Biochemist: The target is a putative acyl-CoA thioester hydrolase from Sphingomonadales, possibly a single domain of it: MPTDLNPYGGVFGGWLMAQMALGAGSLASRVGKGKAVVVHATDFAFPGAMEVGDELSIYCEIVRTGNTSLTILAEGFSRERNGDATTKVSQGTFKFVLLDENDRPRAVSETIA

The starting design is an 89-residue minibinder: DPDDEEDEEEDVELVTLNVRGLPPGEPQRIVFHLKDKNGNELEIDIFIVGNRLRIRVRMKASDRKKRRLRRRIRRALGEIYEVEIEISN

Predicted structure:
């Protein structure tokens, strides 16, 4: 698999997207109580820079619940080890669909009685 | 318990994949803040310096579930890291 070769370069871009997706997916699976798969990733932006050694905070929040889907906003913030300022380094929106045991979409609100 | 295993597996995966995916170098810290529409929050704070790994989880869960999660994370990472893990409300 090639490294993340985007117009702005850098190992952190791909790694940062992976952390956002992992956090968002974990939230979707916990809320949906089962397997969730991403079907859309939109409105991605990397407004700030992050360096190796920076502290990263990833915030994931459900912003919309559909019948079979959850839409999750993910935002990343960095803080330099030697500084106090935080910088927004990423944002993006993920849409997940909940699946049943046959990998078909199912209602988000289904629970095991 | 299938429901416990499902939640625990996702939480263990979140921690282990992030730890193994971090670039080498200076101390690294990643904090996940996950919030559902009901305001329920999960916070996972991962801090690594060398082979020392500190994990702090804040979650609303039974004491039994917290102890099982703590044990599973330590088992997954303890062969590589000197693991310190705390799970609280």
């Amino acid at each position: 698999m090639p490294t993340d070769l985007n117009p702005y370069g850098g190992v952190f871009g791909g790694w940062l997207m992976a952390q956002m997706a992992l956090g968002a997916g974990s939230l979707a699976s916990r809320v949906g109580k089962g397997k969730a798969v991403v079907v859309h990733a939109t409105d991605f932006a990397f407004p700030g820079a992050m360096e190796v050694g920076d502290e990263l905070s990833i915030y994931c929040e459900i912003v919309r619940t559909g019948n079979t889907s959850l839409t999750i906003l993910a935002e990343g913030f960095s803080r330099e080890r030697n500084g106090d300022a935080t910088t927004k380094v990423s944002q993006g929106t993920f849409k997940f669909v909940l699946l049943d045991e046959n990998d078909r979409p199912r209602a988000v609100s289904e629970t095991i009685a | 318990d299938p429901d416990d295993e499902e939640d625990e597996e996702e939480d263990v995966e979140l921690v282990t994949l992030n730890v193994r995916g971090l670039p080498p170098g200076e101390p690294q810290r990643i904090v996940f803040h996950l919030k559902d529409k009901n305001g329920n929050e999960l916070e996972i704070d991962i801090f690594i310096v060398g082979n020392r790994l500190r994990i702090r989880v804040r979650m609303k869960a039974s004491d039994r579930k917290k102890r099982r999660l703590r044990r599973r994370i330590r088992r997954a990472l303890g062969e590589i890291y000197e693991v310190e893990i705390e799970i609280s409300n």

Where do they meet?

Structural biologist: The binder's first strand pairs with a target strand, with Arg29, Val31, His33 and Lys35 making backbone hydrogen bonds to target Leu56, Ile58 and Cys60. In between, binder Ile30, Phe32 and Leu34 face that strand and the target helix running from Trp15 to Arg30. The binder's first helix and the following loop also reach this helix. Every structure and binding effect here comes from prediction, and none is measured.

Biochemist: Start with Glu6→Ala, Leu14→Tyr and His33→Phe in the binder.

Structural biologist: That mutant is predicted to be strongly deleterious, with no reliable docking. In the baseline, Glu6 grazes target Lys33, Leu14 touches target Leu22, and His33 lies against target Tyr59. Larger rings could crowd either of the latter contacts, but the changes can't be separated.

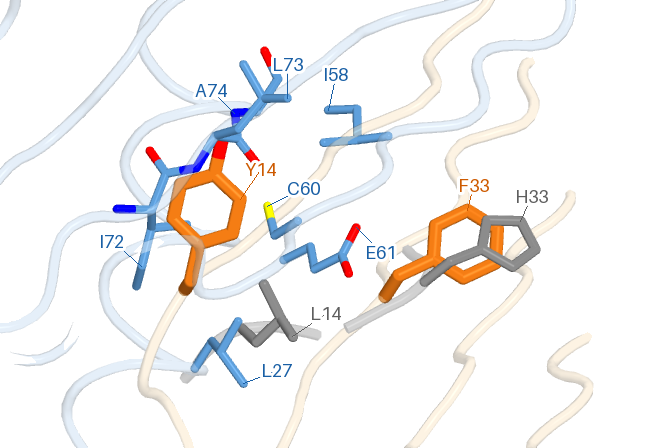
Leu14→Tyr and His33→Phe on the earlier pose near target Leu27, Ile58 and Cys60, with old side chains gray, new ones orange and target residues blue. Dashes in these pictures mark polar contacts in a single prediction; only those that persist from model to model count as bonds in the text.

Biochemist: What about Glu10→Tyr, Arg29→Glu and Asp36→Asn?

Structural biologist: The modelled interface deteriorates sharply, leaving no dependable pose. Baseline Glu10 meets target Ser29, Asp36 is peripheral, and Arg29 forms a salt bridge with target Glu55. Reversing that charge plausibly brings repulsion, despite target Arg79 nearby.

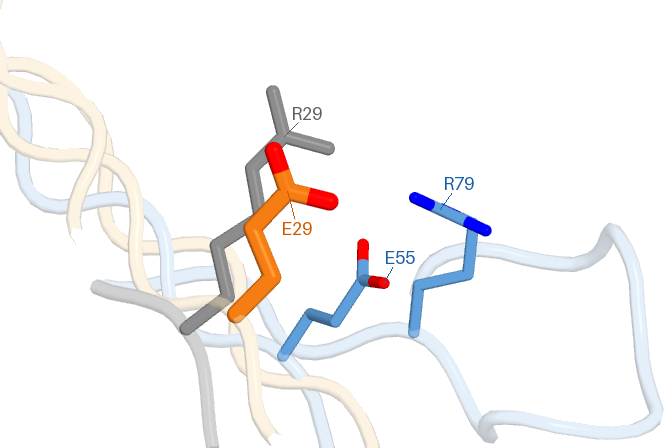
Arg29→Glu, laid onto the earlier pose, with target Glu55 and Arg79.

Biochemist: And His33→Lys with Lys65→Arg?

Structural biologist: The calculation heavily disfavors it and cannot place the binder with confidence. Lys65 has no lasting target contact, so I suspect position 33, where a flexible, charged chain replaces the ring against target Tyr59.

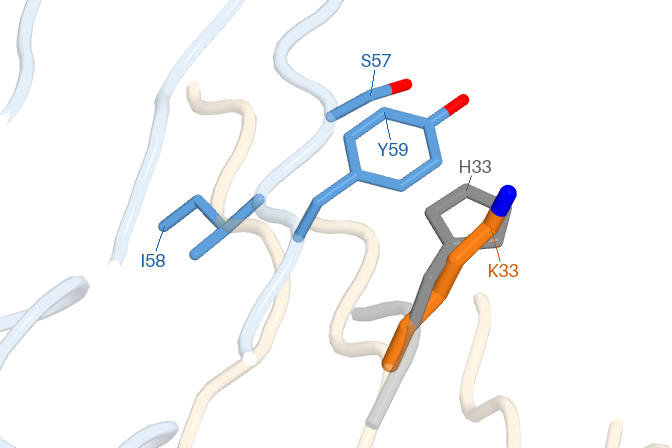
His33→Lys, laid onto the earlier pose, with target Ser57, Ile58 and Tyr59.

Biochemist: How do Lys37→Leu and Arg74→Gln fare?

Structural biologist: Predicted binding is stronger, and this becomes the baseline. Lys37 touches target Ile62, while leucine reaches Val31 too, a sensible match of hydrophobic groups. Position 74 stays off the interface, making leucine the likelier contributor. Binder Lys35 also gains a salt bridge to target Glu61, while binder Leu22 leaves target Trp15.

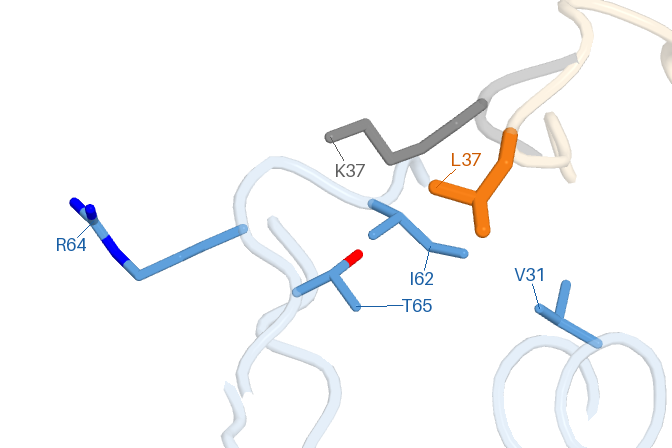
Lys37→Leu with target Val31, Ile62, Arg64 and Thr65.

Biochemist: Take His33→Asn, Leu34→His and Asp36→Gln.

Structural biologist: It underperforms badly in silico, without a credible binding mode. Baseline Leu34 nestles against target Gly23, Leu27 and Cys60, a largely nonpolar patch that probably suits histidine poorly. The ring beside target Tyr59 goes too, and the peripheral Asp36 changes, so the cause is uncertain.

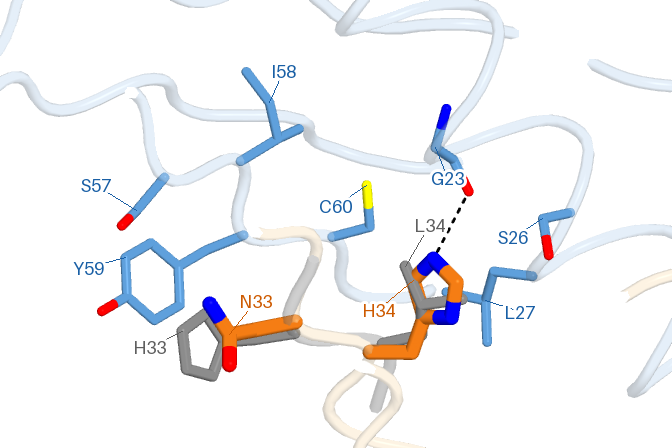
Leu34→His and His33→Asn with target Gly23, Leu27, Tyr59 and Cys60.

Biochemist: What do Glu10→Arg and Asn18→Pro do?

Structural biologist: They are predicted to be neutral, so the baseline stands. Position 10 trades target Lys33 for Ser29, and proline keeps the contact with target Leu22. Binder Leu22 and Pro27 gain contact with target Trp15, but the Lys35 salt bridge goes, perhaps offsetting that.

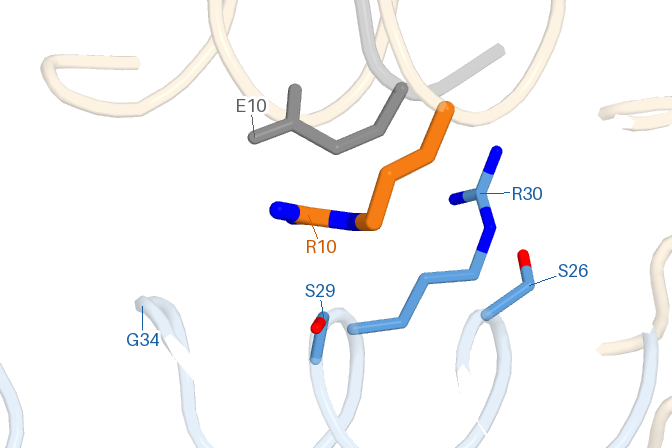
Glu10→Arg with target Ser26, Ser29 and Arg30, the old binder laid onto the new pose.

Biochemist: Suppose we have Glu10→Asp, Leu14→Ala and Ile30→Leu.

Structural biologist: Predicted binding is much weaker. The shorter Asp10 only brushes target Lys33 and its neighbors, and Ala14 hardly reaches target Ser26, where leucine rests. Leu30 keeps isoleucine's partners, target Gln19 and Leu56. Lost packing may matter, though these modest differences don't fully explain the drop.

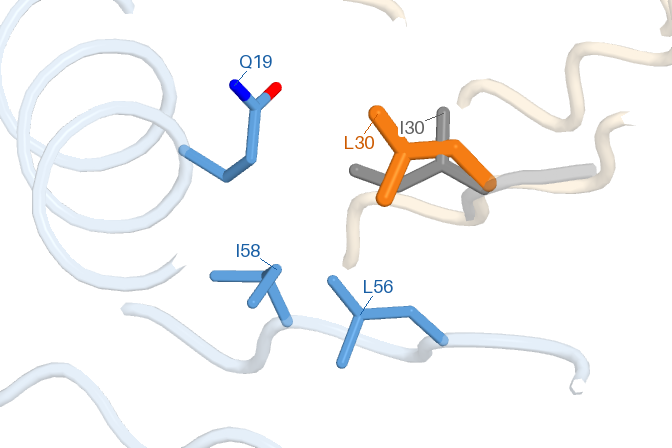
Ile30→Leu with target Gln19, Leu56 and Ile58.

Biochemist: And Glu13→Asn by itself?

Structural biologist: The modelled interface improves, giving a new baseline. Neither residue holds a steady target contact, so the effect looks indirect, perhaps through loop shape. Binder Asn18 gains a hydrogen bond to target Gln19, Phe32 also reaches Gln19, and binder Leu22 returns to target Trp15, although the Lys35 salt bridge is lost.

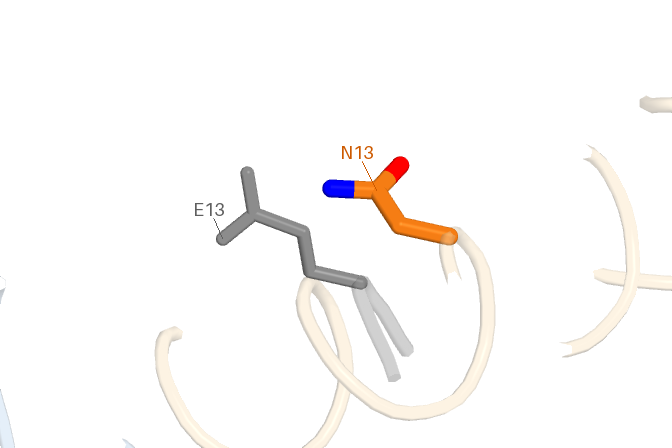
Glu13→Asn, with no target residue close enough to draw.

Biochemist: How about Gly21→Ile, Ile30→Gln and Phe32→Leu?

Structural biologist: This mutant is strongly disfavored by the calculation, and its placement is unreliable. Baseline Gly21 makes a backbone hydrogen bond to target Trp15, Ile30 covers target Gln19 and Leu56, and Phe32 spans target Gln19, Gly23 and Ile58. Making one strand residue polar and shrinking the other probably erodes the hydrophobic core.

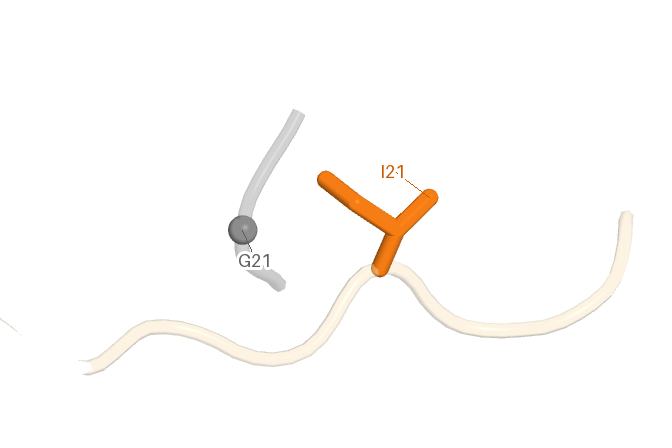
Gly21→Ile, laid onto the earlier pose, with no target residue close enough to draw.

Biochemist: What happens with Asp11→His, Ile30→Tyr and Val31→His?

Structural biologist: The mutant falls far behind in silico, with no trustworthy complex. It removes the acid that pairs with target Arg30 and replaces two β-branched residues, well suited to strands, with rings. Tyrosine might crowd target Leu56, or histidine might disturb the backbone pairing at position 31.

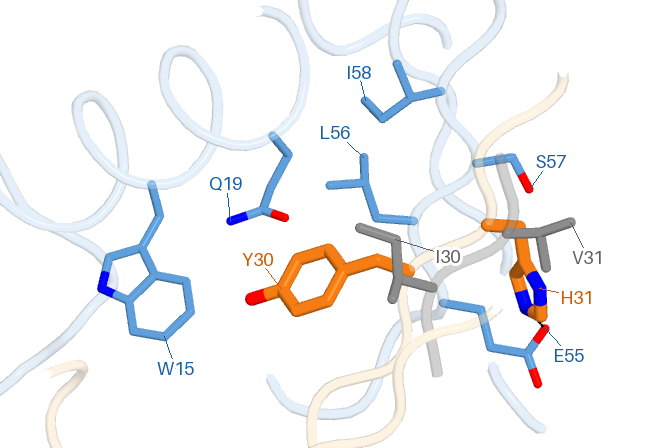
Val31→His and Ile30→Tyr with target Trp15, Gln19, Leu56 and Ile58.

Biochemist: What does His33→Phe do alone?

Structural biologist: It is predicted to be deleterious. Phenylalanine keeps the backbone bonds and the contact with target Tyr59, and adds target Ser57. Elsewhere, Asn18 swaps its bond to target Gln19 for contact with target Leu22, and Leu37 loses target Val31. An aromatic ring alone apparently doesn't replace histidine, whose size or polarity may fit better.

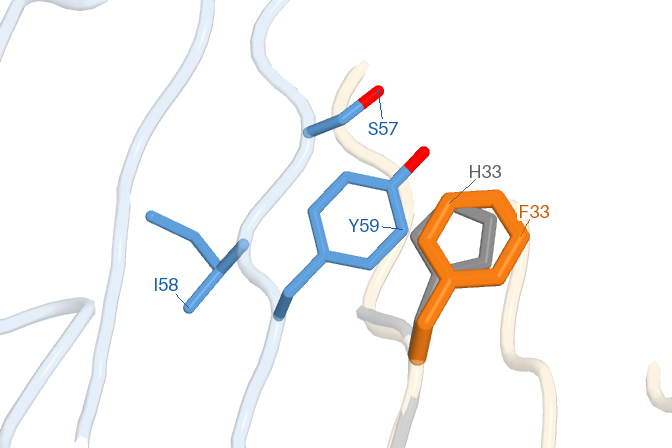
His33→Phe with target Ser57, Ile58 and Tyr59.

Biochemist: And Glu26→Tyr with His33→Met?

Structural biologist: Predicted binding is weaker. Glu26 touches target Val52, and tyrosine adds Phe12 and Trp15. Methionine preserves histidine's contacts, and binder Val31 picks up target Ser57. The contacts don't explain the decline, though losing histidine again is a possibility.

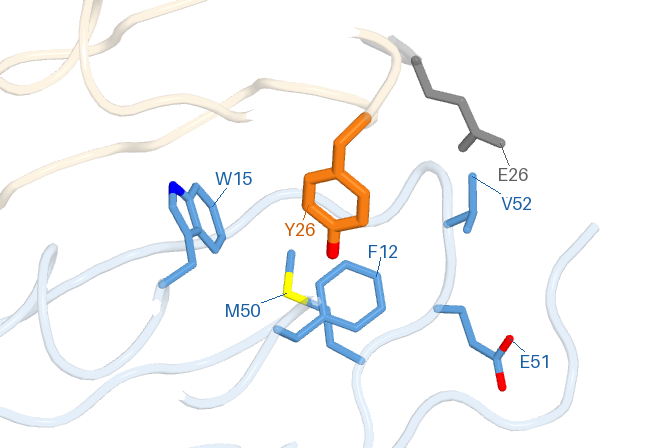
Glu26→Tyr with target Phe12, Trp15 and Val52, the old binder laid onto the new pose.

Biochemist: Consider Leu34→Val and Asp36→Trp.

Structural biologist: The modelled interface deteriorates severely, and no convincing pose remains. Valine may be too short to fill leucine's place by target Gly23, Leu27 and Cys60. Tryptophan could also be too bulky where aspartate just skims target Leu27 and Val31.

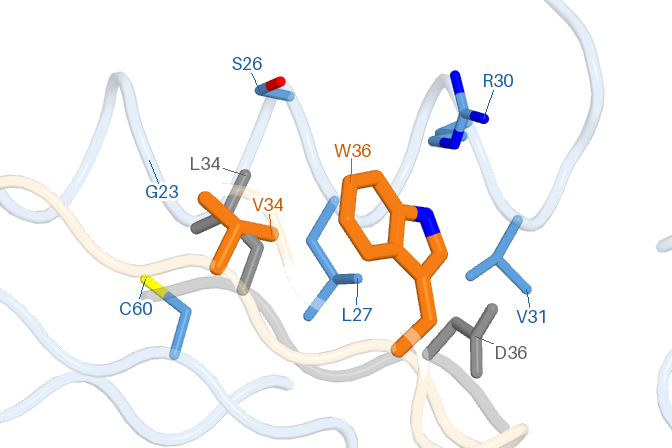
Leu34→Val and Asp36→Trp with target Gly23, Leu27, Val31 and Cys60.

Biochemist: What of Glu10→Arg, Asp11→Arg and Phe32→Ala?

Structural biologist: Together they are predicted to be highly deleterious, with the docking left uncertain. Arg10, replacing a contact with target Ser29, appeared earlier in a neutral mutant. The likelier problems are Arg11, which puts like charge beside target Arg30, and Ala32, which removes the ring between the target's helix and strand.

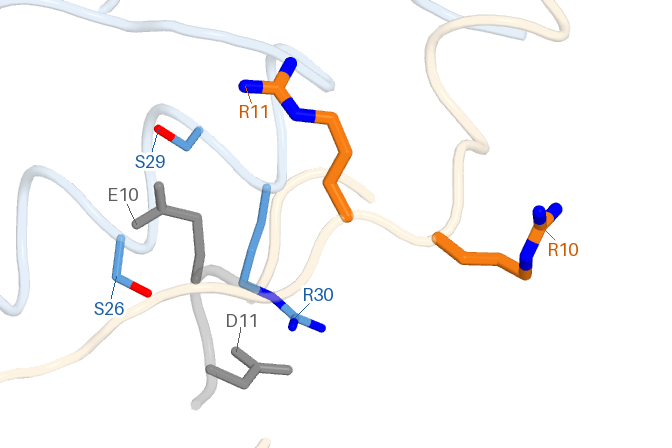
Glu10→Arg and Asp11→Arg, laid onto the earlier pose, with target Ser26, Ser29 and Arg30.

Biochemist: How does His33→Leu with Lys35→Arg compare?

Structural biologist: It underperforms by a wide margin in silico and finds no assured pose. Both baseline residues pair with the backbone of target Cys60, with His33 against Tyr59 and Lys35 against Glu61. Arginine keeps the charge, which points tentatively to the loss of histidine.

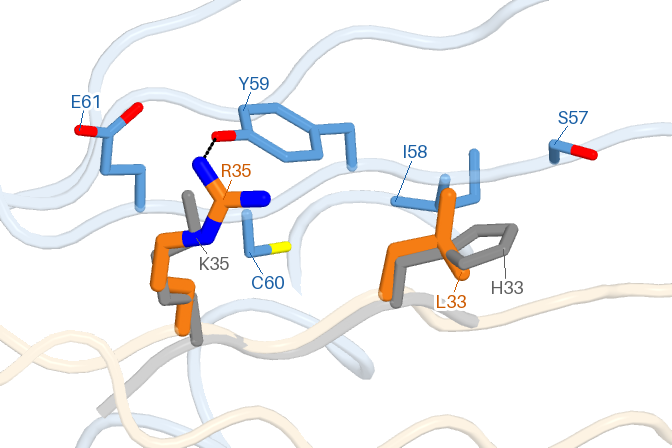
His33→Leu and Lys35→Arg with target Tyr59, Cys60 and Glu61.

Biochemist: And Leu22→Trp with Leu34→Tyr?

Structural biologist: The calculation strongly disfavors the pair, giving no reliable arrangement. Binder Leu22 lies against target Trp15, and Leu34 sits close to the target helix at Gly23. Either ring could be too large. With the histidine and valine mutants, this suggests position 34 needs leucine's shape, though it never changes alone.

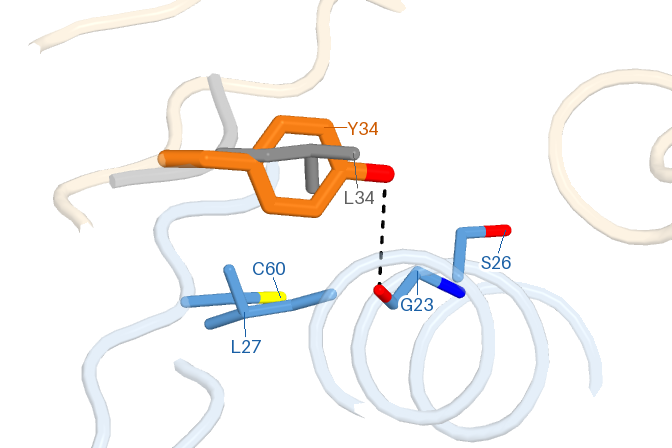
Leu34→Tyr with target Gly23, Ser26, Leu27 and Cys60.

Biochemist: What follows from Glu10→Tyr, Gly21→Pro and Pro23→Ile?

Structural biologist: The mutant is predicted to be beneficial and becomes the baseline, with a shifted pose. Tyr10 keeps target Ser29 and adds target Lys35. Ile23 moves from a faint contact with target Trp15 onto hydrophobic Val52. Pro21 loses glycine's backbone bond to Trp15, but binder Arg20 supplies one, Gln28 joins it at Trp15, and binder Leu22 reaches target Phe12. Binder Leu14 and Leu17 leave target Leu22, and Asn18 loses its bond to Gln19. The loop seems to reseat around the target's aromatics, though no single change can take the credit.

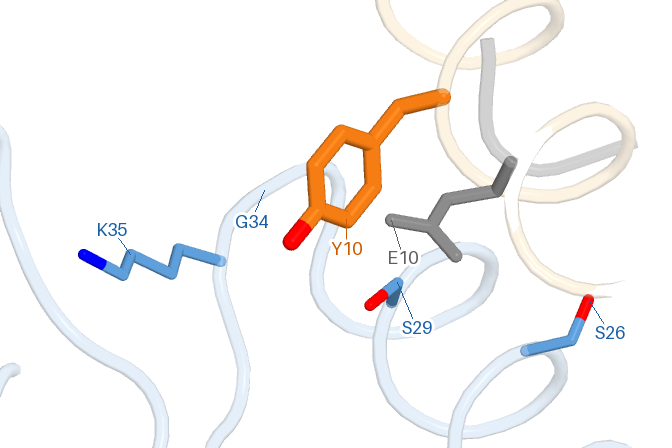
Glu10→Tyr with target Ser26, Ser29, Gly34 and Lys35.

Biochemist: How about Thr16→Ile and Leu42→Ile?

Structural biologist: Predicted binding is essentially unchanged, and the baseline stays. Position 16 remains off the interface, and Ile42 leans on target Arg30 as leucine does. Phe32 loses target Leu22 and Leu34 loses target Ser26, with little apparent cost.

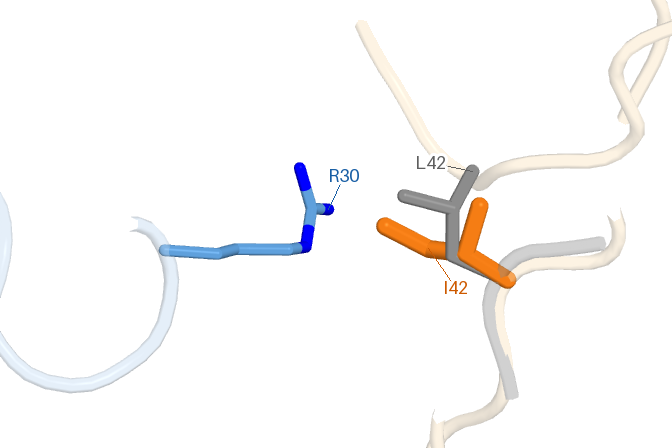
Leu42→Ile with target Arg30.

Biochemist: And Val19→Pro, Glu41→Val and Lys65→Arg?

Structural biologist: This mutant outperforms the baseline in silico and replaces it. Proline, like valine, only skirts target Gln19 and Leu22, positions 41 and 65 make no steady target contact, and Asp11 loses its salt bridge to target Arg30. The contacts don't account for the gain. Proline might stiffen the loop, or valine might stabilize the binder's second strand.

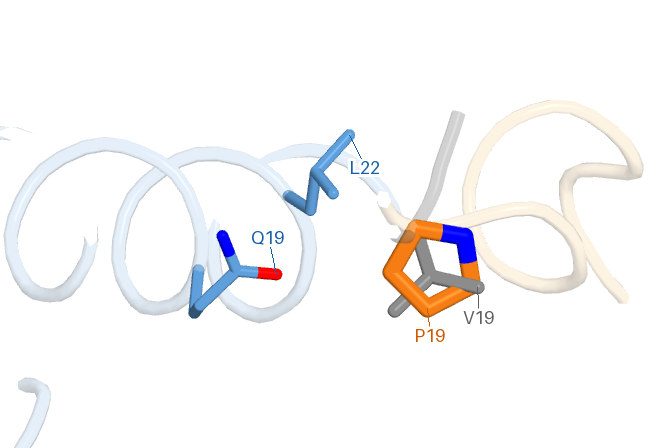
Val19→Pro with target Gln19 and Leu22.

Biochemist: Which design comes out best overall?

Structural biologist: That one, with a confidently modelled interface and far stronger predicted binding than the start. It carries Lys37→Leu, Arg74→Gln, Glu13→Asn, Glu10→Tyr, Gly21→Pro, Pro23→Ile, Val19→Pro, Glu41→Val and Lys65→Arg.

Its sequence is: DPDDEEDEEYDVNLVTLNPRPLIPGEPQRIVFHLKDLNGNVLEIDIFIVGNRLRIRVRMKASDRRKRRLRRRIQRALGEIYEVEIEISN

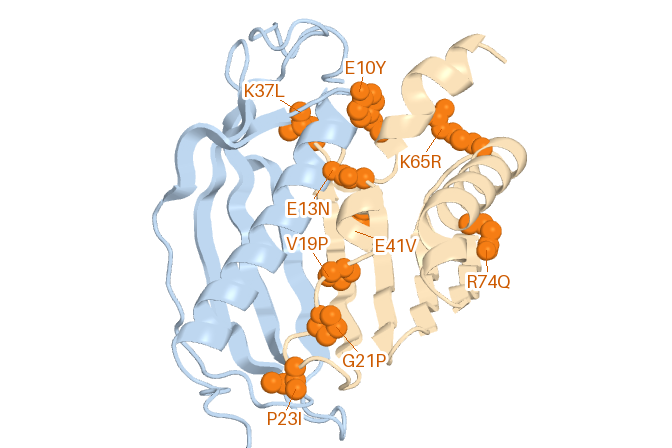
The whole final complex, with the target pale blue, the binder pale orange and side chains that differ from the start as orange spheres.

Biochemist: So what does this target want from a binder?

Structural biologist: The predictions favor a strand paired with target Leu56, Ile58 and Cys60, presenting hydrophobic Ile30, Phe32 and Leu34 toward the neighboring helix. On its other face, they favor His33 beside target Tyr59, with positive Arg29 and Lys35 opposite target Glu55 and Glu61.

Around that core, the favored designs put leucine at 37 against target Val31 and Ile62, tyrosine at 10 near target Ser29, and asparagine at 13. Hydrophobic loop residues at 22 and 23 cover target Phe12, Trp15 and Val52, and either leucine or isoleucine serves at 42.

The calculations argue against replacing His33, resizing or adding polarity to the strand's hydrophobic residues, and placing like charges opposite target Glu55 or Arg30. Most of that evidence comes from combined changes, so the preferences at individual positions remain inferences.